User: How does a small helical binder grip a surface that mixes greasy and aromatic side chains with charged ones? The target is a bacterial protein-glutamate O-methyltransferase, possibly just one domain of it.

Target sequence: MDVKPAGSEPVNPWFSKRAETLEDLKVRMLIQKLKIREKQVISHEMAHKTVGGKYAGSVHYEYTRGPDGRFYITGGEVSIDLSEEDSPEKTIRKMQIVRAAALAPADPSPQDLQVAQAATIKEIKARQELALLKEKEQSQPKGKLLNTKA

Starting 68-residue minibinder: DEDEGFLAFFRASRILQEYKRNGGRLPREKRREVRRLHREMKEKVDPERFEMFYEVNAEEYDEILEEE

Modelled complex:
Amino acid sequence: MDVKPAGSEPVNPWFSKRAETLEDLKVRMLIQKLKIREKQVISHEMAHKTVGGKYAGSVHYEYTRGPDGRFYITGGEVSIDLSEEDSPEKTIRKMQIVRAAALAPADPSPQDLQVAQAATIKEIKARQELALLKEKEQSQPKGKLLNTKA
Amino acid sequence: DEDEGFLAFFRASRILQEYKRNGGRLPREKRREVRRLHREMKEKVDPERFEMFYEVNAEEYDEILEEE
């Protein structure tokens, strides 16, 4: 295979179509579907990276051999960092980015949707933690001064 | 041969993710490996496909390759 597949450069456009067998056409169509799928997977990953920045991490790619003997990427799963931060404020800001990154592709995968849901849950928990910390700072048990007890 | 270029994409991507996670720090040996894998991809994968593979990690490549 000394040159690219002839997907965009037909040698004899009018007569090539008539010269191909049905099996040759099926093989060419499958190769084109694999090329399109590979581009879609790469574009999907780029969307995650663009929005997620440092929180979009490892991608586990799947690939297969096409009928031309070449490898093609057929799928991928992105690793997005769902770990909580040192403070509820930092966790809230991170989870907003993580959720947006998970939903960035036009066609989010089921795993992407699960990541977005987990980020939402963690954001809610961090907001509850923040509210409790602020409440404790303003409202103190007996034996401590109350900040709001004018 | 082309298989090697294709697989180099995955190996480089893994190292570049480590680079990004570590705040742009990699041991010298891993930086050399990334340059080797980039060369392998560029030489063995067709140009249109190489462009797509490079673009996924372009920010990281631009940083590492320009240091040489």

Advisor: It has to shield nonpolar surface from water without stranding polar groups. All structures and binding effects here are computed predictions, not measurements.

The site spans helix, strand and loop. The binder's first helix lays F6, F9 and F10 across the target's Y61, Y63, F71 and I73, while its third brings M52, F53 and V56 against the target's I42. Salt bridges surround these contacts. The starting design is the current lead.

User: Is binding preserved with K20→E and F53→Y together?

Advisor: No, predicted binding is greatly reduced. Binder position 20 trades contact with the target's G53, near the like-charged K49, for hydrogen bonds to S58. The new tyrosine hydrogen-bonds to the target's E38, while binder Q17 loses its bond to S58. The contacts don't settle which mutation costs more.

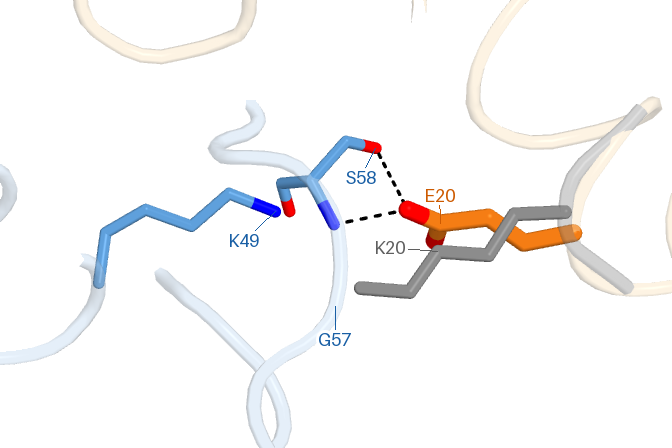
K20→E near the target's K49, G57 and S58, with the old binder overlaid on the new pose, the old side chain gray, the new one orange and target residues blue. Dashes in these pictures mark polar contacts in a single prediction; the description keeps to bonds found in a majority of the models.

User: How is binding affected by K20→I?

Advisor: Very negatively, in the prediction, and no reliable bound arrangement emerges. Isoleucine removes the like charge near the target's K49, but its side chain cannot donate a hydrogen bond to the target's G53 backbone. This loop may prefer lysine's long, polar reach.

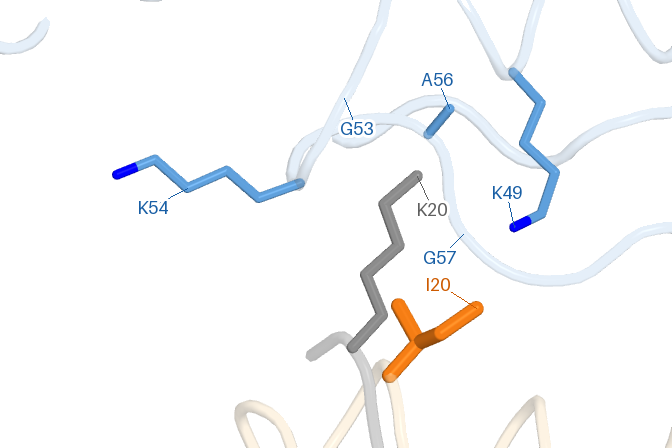
K20→I with the target's K49, G53 and G57.

User: Would D46→F help or hurt?

Advisor: It is predicted to hurt badly, leaving the binder's placement uncertain. D46 sits in a binder loop and only grazes the target's R70, so the contacts explain little. The aspartate may help shape the loop.

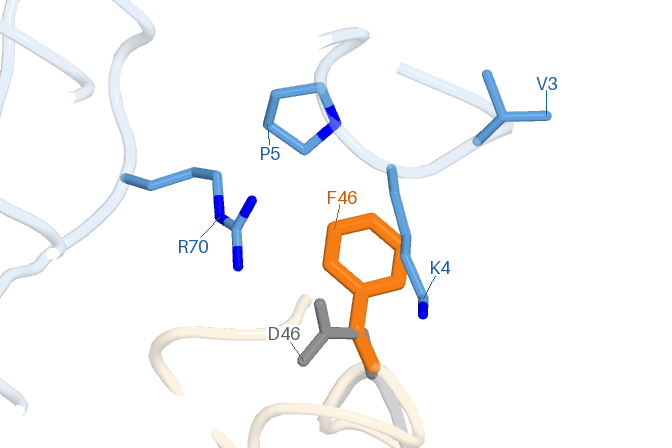
D46→F overlaid on the earlier pose, near the target's P5 and R70.

User: Claim: the variant with E2→K and E55→L binds about as well as the current lead. True or false?

Advisor: False; it is predicted to bind far worse, with no dependable docking. Binder E2 forms a salt bridge with the target's R70, and binder E55 rests against the target's M46. Lysine beside arginine is a plausible problem, though the leucine may contribute.

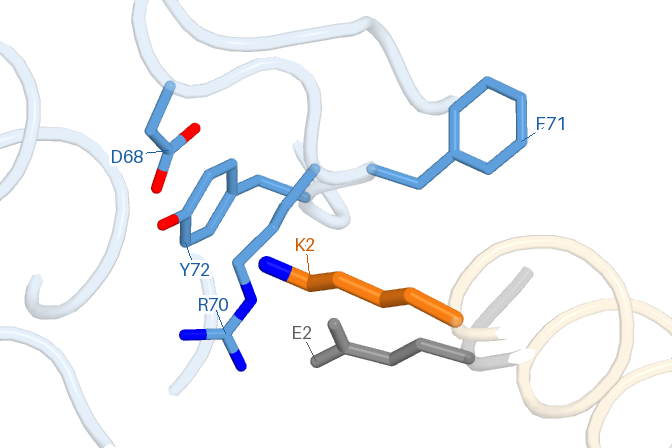
E2→K overlaid on the earlier pose, near the target's D68 and R70.

User: Does combining F10→I and Q17→E impair binding?

Advisor: No, it improves predicted binding. Binder I10 keeps the phenylalanine's contacts with the target's Y61 and Y63 but leaves I73. Position 17 gives up the target's G57 and a hydrogen bond to S58, lying instead against S58 and H60. Binder L7 and V56 gain contact with the target's F71 and M46, respectively, suggesting a better-seated interface. Neither mutation can take sole credit, and both carry forward in the current lead.

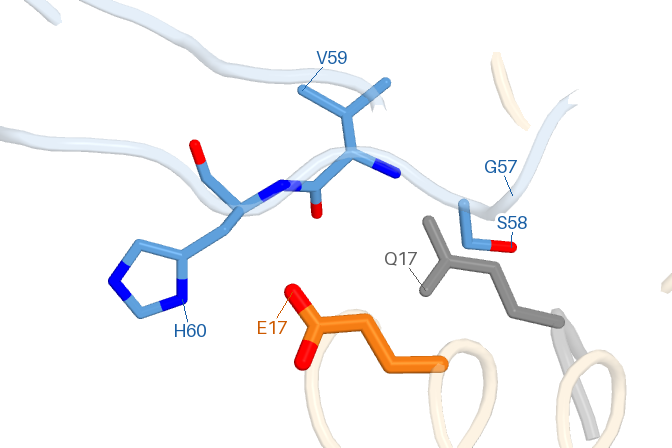
Q17→E with the target's G57, S58, V59 and H60.

User: Is binding preserved with L7→Y and F53→M?

Advisor: No, the modelled binding drops steeply. Binder Y7 keeps the leucine's contact with the target's F71 but loses Y63. F53 lies against the target's E38, I42 and I73, whereas methionine touches nothing consistently. A new salt bridge from binder D46 to the target's R70 apparently cannot offset the lost packing.

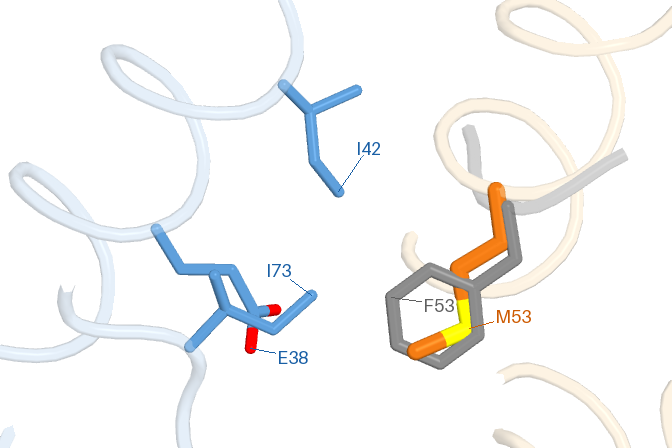
F53→M with the target's E38, I42 and I73.

User: How is binding affected by F53→Y alone?

Advisor: Negatively, according to the prediction. Tyrosine keeps the ring's contacts with the target's E38, I42 and I73 and adds a hydrogen bond to E38. That bond may not repay the cost of stripping water from the hydroxyl and carboxylate.

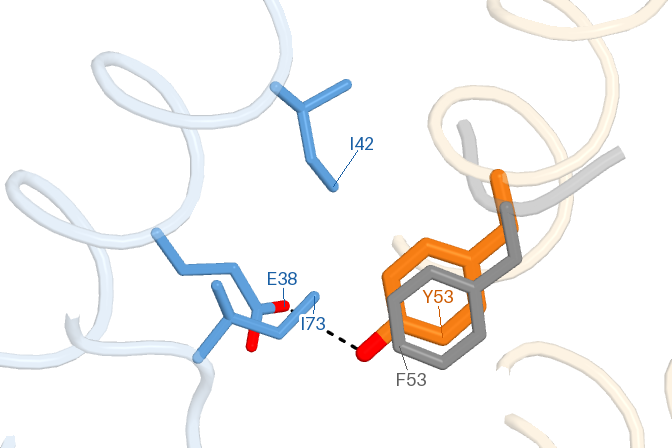
F53→Y with the target's E38, I42 and I73.

User: Would E2→R with D3→V help or hurt?

Advisor: Hurt, and heavily: the prediction finds no convincing complex. Binder E2 and D3 form salt bridges with the target's R70 and R65, respectively. The pair removes both acids and adds a positive charge, probably a poor match for that basic edge.

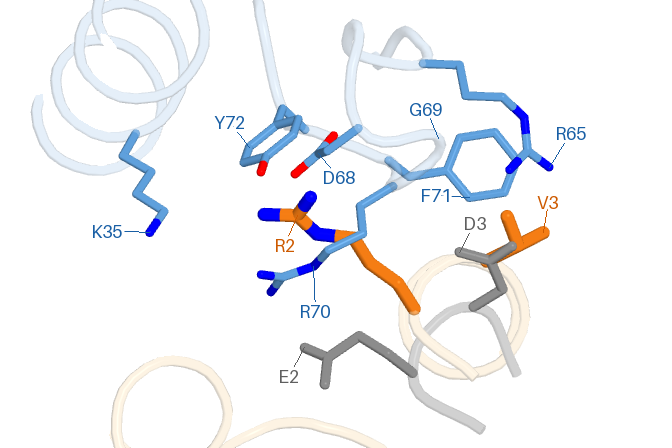
E2→R and D3→V overlaid on the earlier pose, near the target's R65 and R70.

User: Claim: V56→P leaves binding about equal to the current lead's. True or false?

Advisor: False; predicted binding is weaker. Binder V56 touches the target's I42 and M46, and its backbone hydrogen-bonds to K49. Proline keeps only M46. Lacking a backbone NH, it may also distort the third helix.

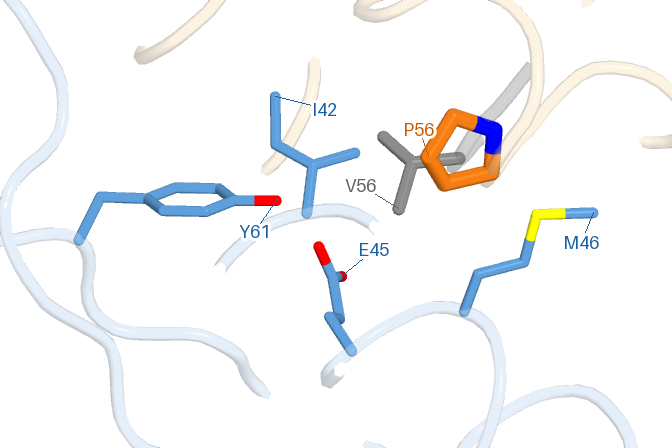
V56→P with the target's I42 and M46.

User: Does F9→I with S13→Y impair binding?

Advisor: Yes, predicted binding is severely impaired, and the binder finds no clear position. Binder F9 meets the target's Y61 and I73, and binder S13 also touches Y61. Shrinking one may leave a gap, while enlarging the other may crowd the target's tyrosine.

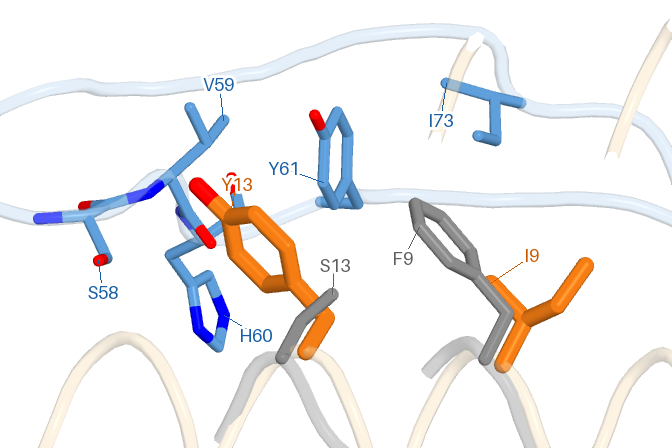
F9→I and S13→Y overlaid on the earlier pose, near the target's Y61 and I73.

User: Is binding preserved with F6→E and E48→S?

Advisor: No, it is expected to fall sharply, with no trustworthy bound structure. Binder F6 nestles among the target's Y63, F71, Y72 and I73, where a carboxylate would probably be poorly solvated. Serine also removes binder E48's salt bridge to the target's K39, so either mutation could matter.

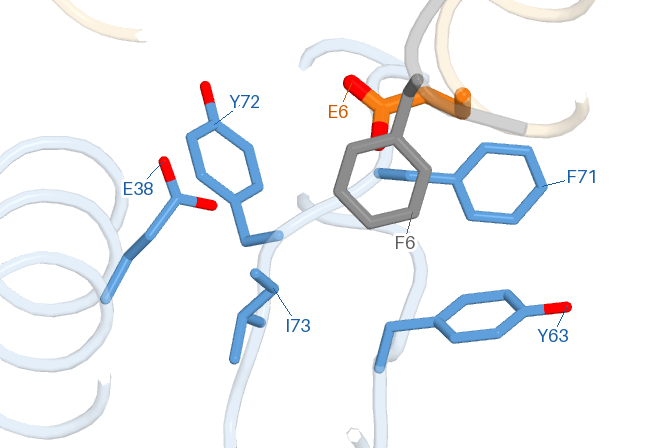
F6→E overlaid on the earlier pose, among the target's Y63, F71, Y72 and I73.

User: How is binding affected by F9→Y?

Advisor: Negatively, as computed. The ring still meets the target's Y61 and I73 and gains a hydrogen bond to Y61, but binder V56 loses the target's M46. Accommodating the hydroxyl may disturb packing nearby.

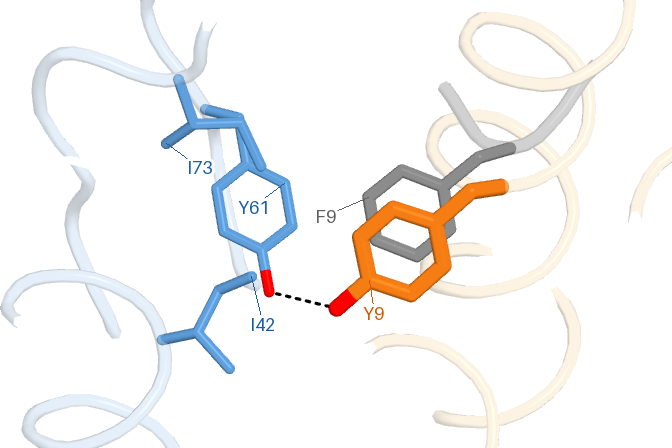
F9→Y with the target's I42, Y61 and I73.

User: Would E2→F with D3→G help or hurt?

Advisor: The prediction says it hurts greatly, and the docking becomes unreliable. The binder loses the acids that pair with the target's R70 and R65, this time without adding positive charge. Glycine may also loosen the start of the first helix.

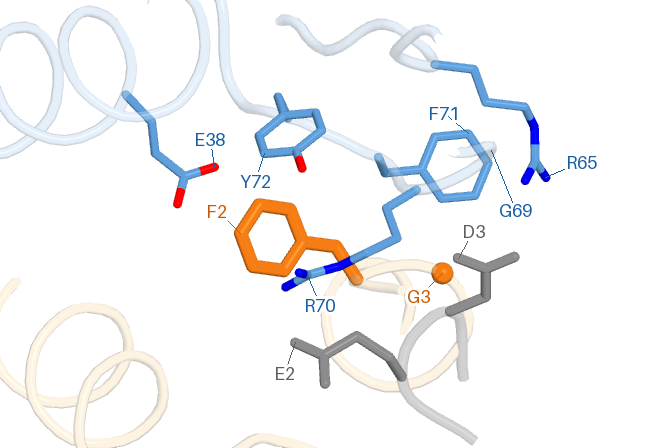
E2→F and D3→G overlaid on the earlier pose, near the target's R65, R70 and F71.

User: Claim: the F53→E variant and the current lead bind about equally. True or false?

Advisor: False; modelled binding is much worse, with no credible placement. Glutamate replaces the ring covering the target's I42 and I73 and would bring negative charge beside its E38. Lost packing and repulsion probably both contribute.

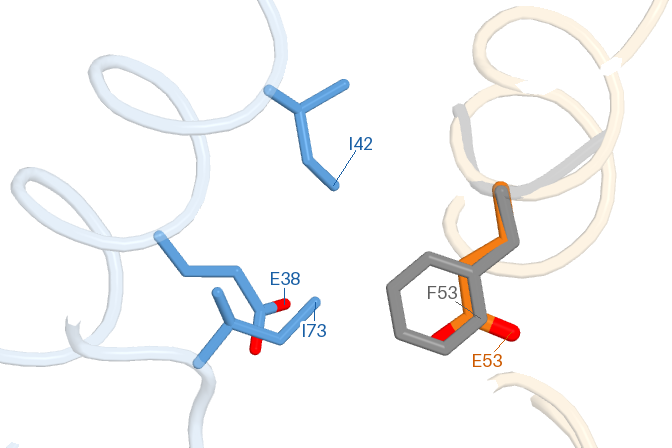
F53→E overlaid on the earlier pose, near the target's E38, I42 and I73.

User: Does D3→N impair binding?

Advisor: No, predicted binding improves. Binder position 3 gives up its salt bridge to the target's R65, stays against F71, and hydrogen-bonds to the backbone of G69 and F71. Asparagine can donate hydrogen bonds as well as accept them, which probably suits that backbone.

Farther along, binder R14 gains the target's H60 and a hydrogen bond to the Y61 backbone, though binder V56 and N57 lose their bonds to the target's K49. The current lead now includes N3.

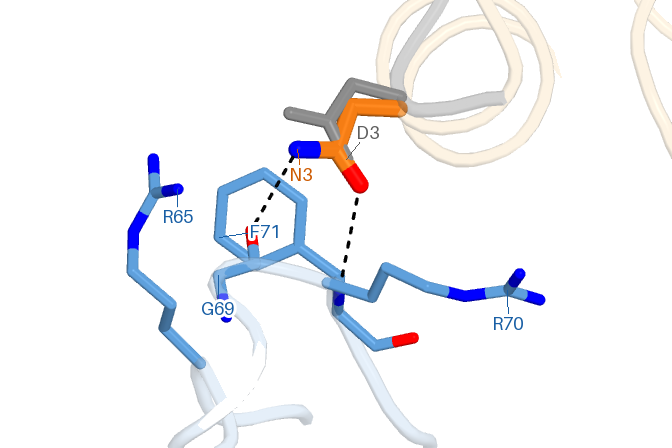
D3→N with the target's R65, G69, R70 and F71.

User: Is binding preserved with E17→Q and F53→L?

Advisor: No, it is reduced in the prediction. Binder position 17 swaps a hydrogen bond to the target's H60 for one to the V59 backbone, and binder R14 loses H60 too. Leucine keeps the target's I42 but misses E38 and I73. Either change could explain the decline.

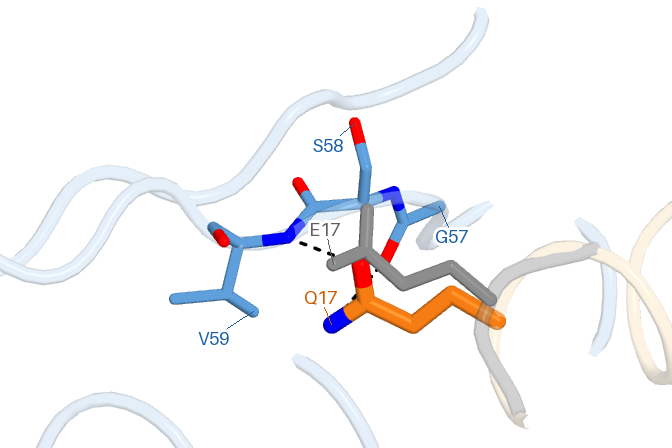
E17→Q near the target's G57, S58 and V59, with the old binder overlaid on the new pose.

User: How is binding affected by F9→L with R49→M?

Advisor: The predicted effect is strongly negative, leaving no well-defined complex. The binder loses the ring that meets the target's Y61 and I73. Methionine also cannot reproduce binder R49's salt bridge to the target's E38 or its hydrogen bond to the F71 backbone. The two effects can't be separated.

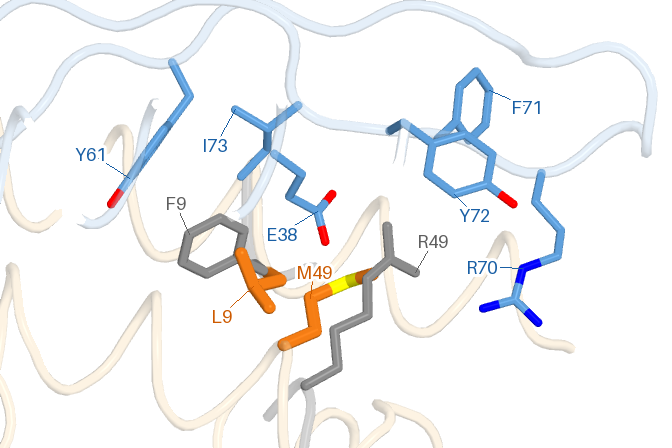
F9→L and R49→M overlaid on the earlier pose, near the target's E38, Y61, F71 and I73.

User: Would I10→M help or hurt?

Advisor: It is expected to hurt. In the current lead, binder I10 touches the target's Y63; methionine reaches Y61 and I73 instead. Binder L7, F9 and S13 lose the target's Y63, I73 and Y61, respectively. Despite hydrogen bonds regained elsewhere, the longer side chain seems to displace its neighbours.

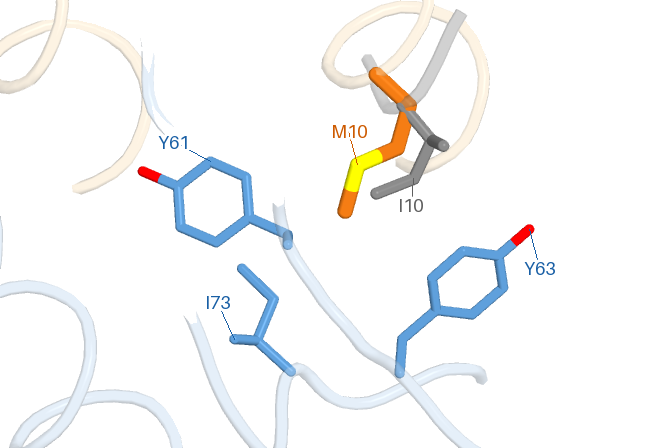
I10→M with the target's Y61, Y63 and I73.

User: Which candidate is best overall?

Advisor: The one carrying D3→N, F10→I and Q17→E. It is predicted to bind far better than the starting design, with a confidently modelled interface.

Final sequence: DENEGFLAFIRASRILEEYKRNGGRLPREKRREVRRLHREMKEKVDPERFEMFYEVNAEEYDEILEEE

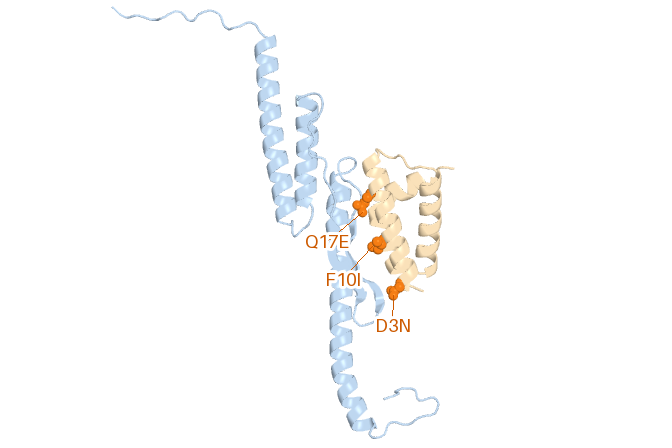
The final complex, with the target pale blue, the binder pale orange and side chains that differ from the start as orange spheres.

User: What does this target want from a binder?

Advisor: The predictions favor a nonpolar core, with phenylalanines at binder positions 6, 9 and 53 covering the target's I42, Y61, Y63, F71 and I73. Around them sit binder L7, M52 and V56, with isoleucine preferred to methionine at 10.

At the rim, they favor binder N3 against the target's G69 and F71 backbone, and retaining binder K20 beside the target's loop. Binder E2, E17 and R49 complement the target's R70, H60 and E38, respectively, though these three, like F6 and L7, change only in paired mutations, so their individual importance is uncertain.

They disfavor hydroxyls on binder rings 9 and 53, charge in the core, proline at 56 and phenylalanine at loop position 46. An added hydrogen bond is no guarantee of better predicted binding: it seems to pay at the rim, but not on the core rings.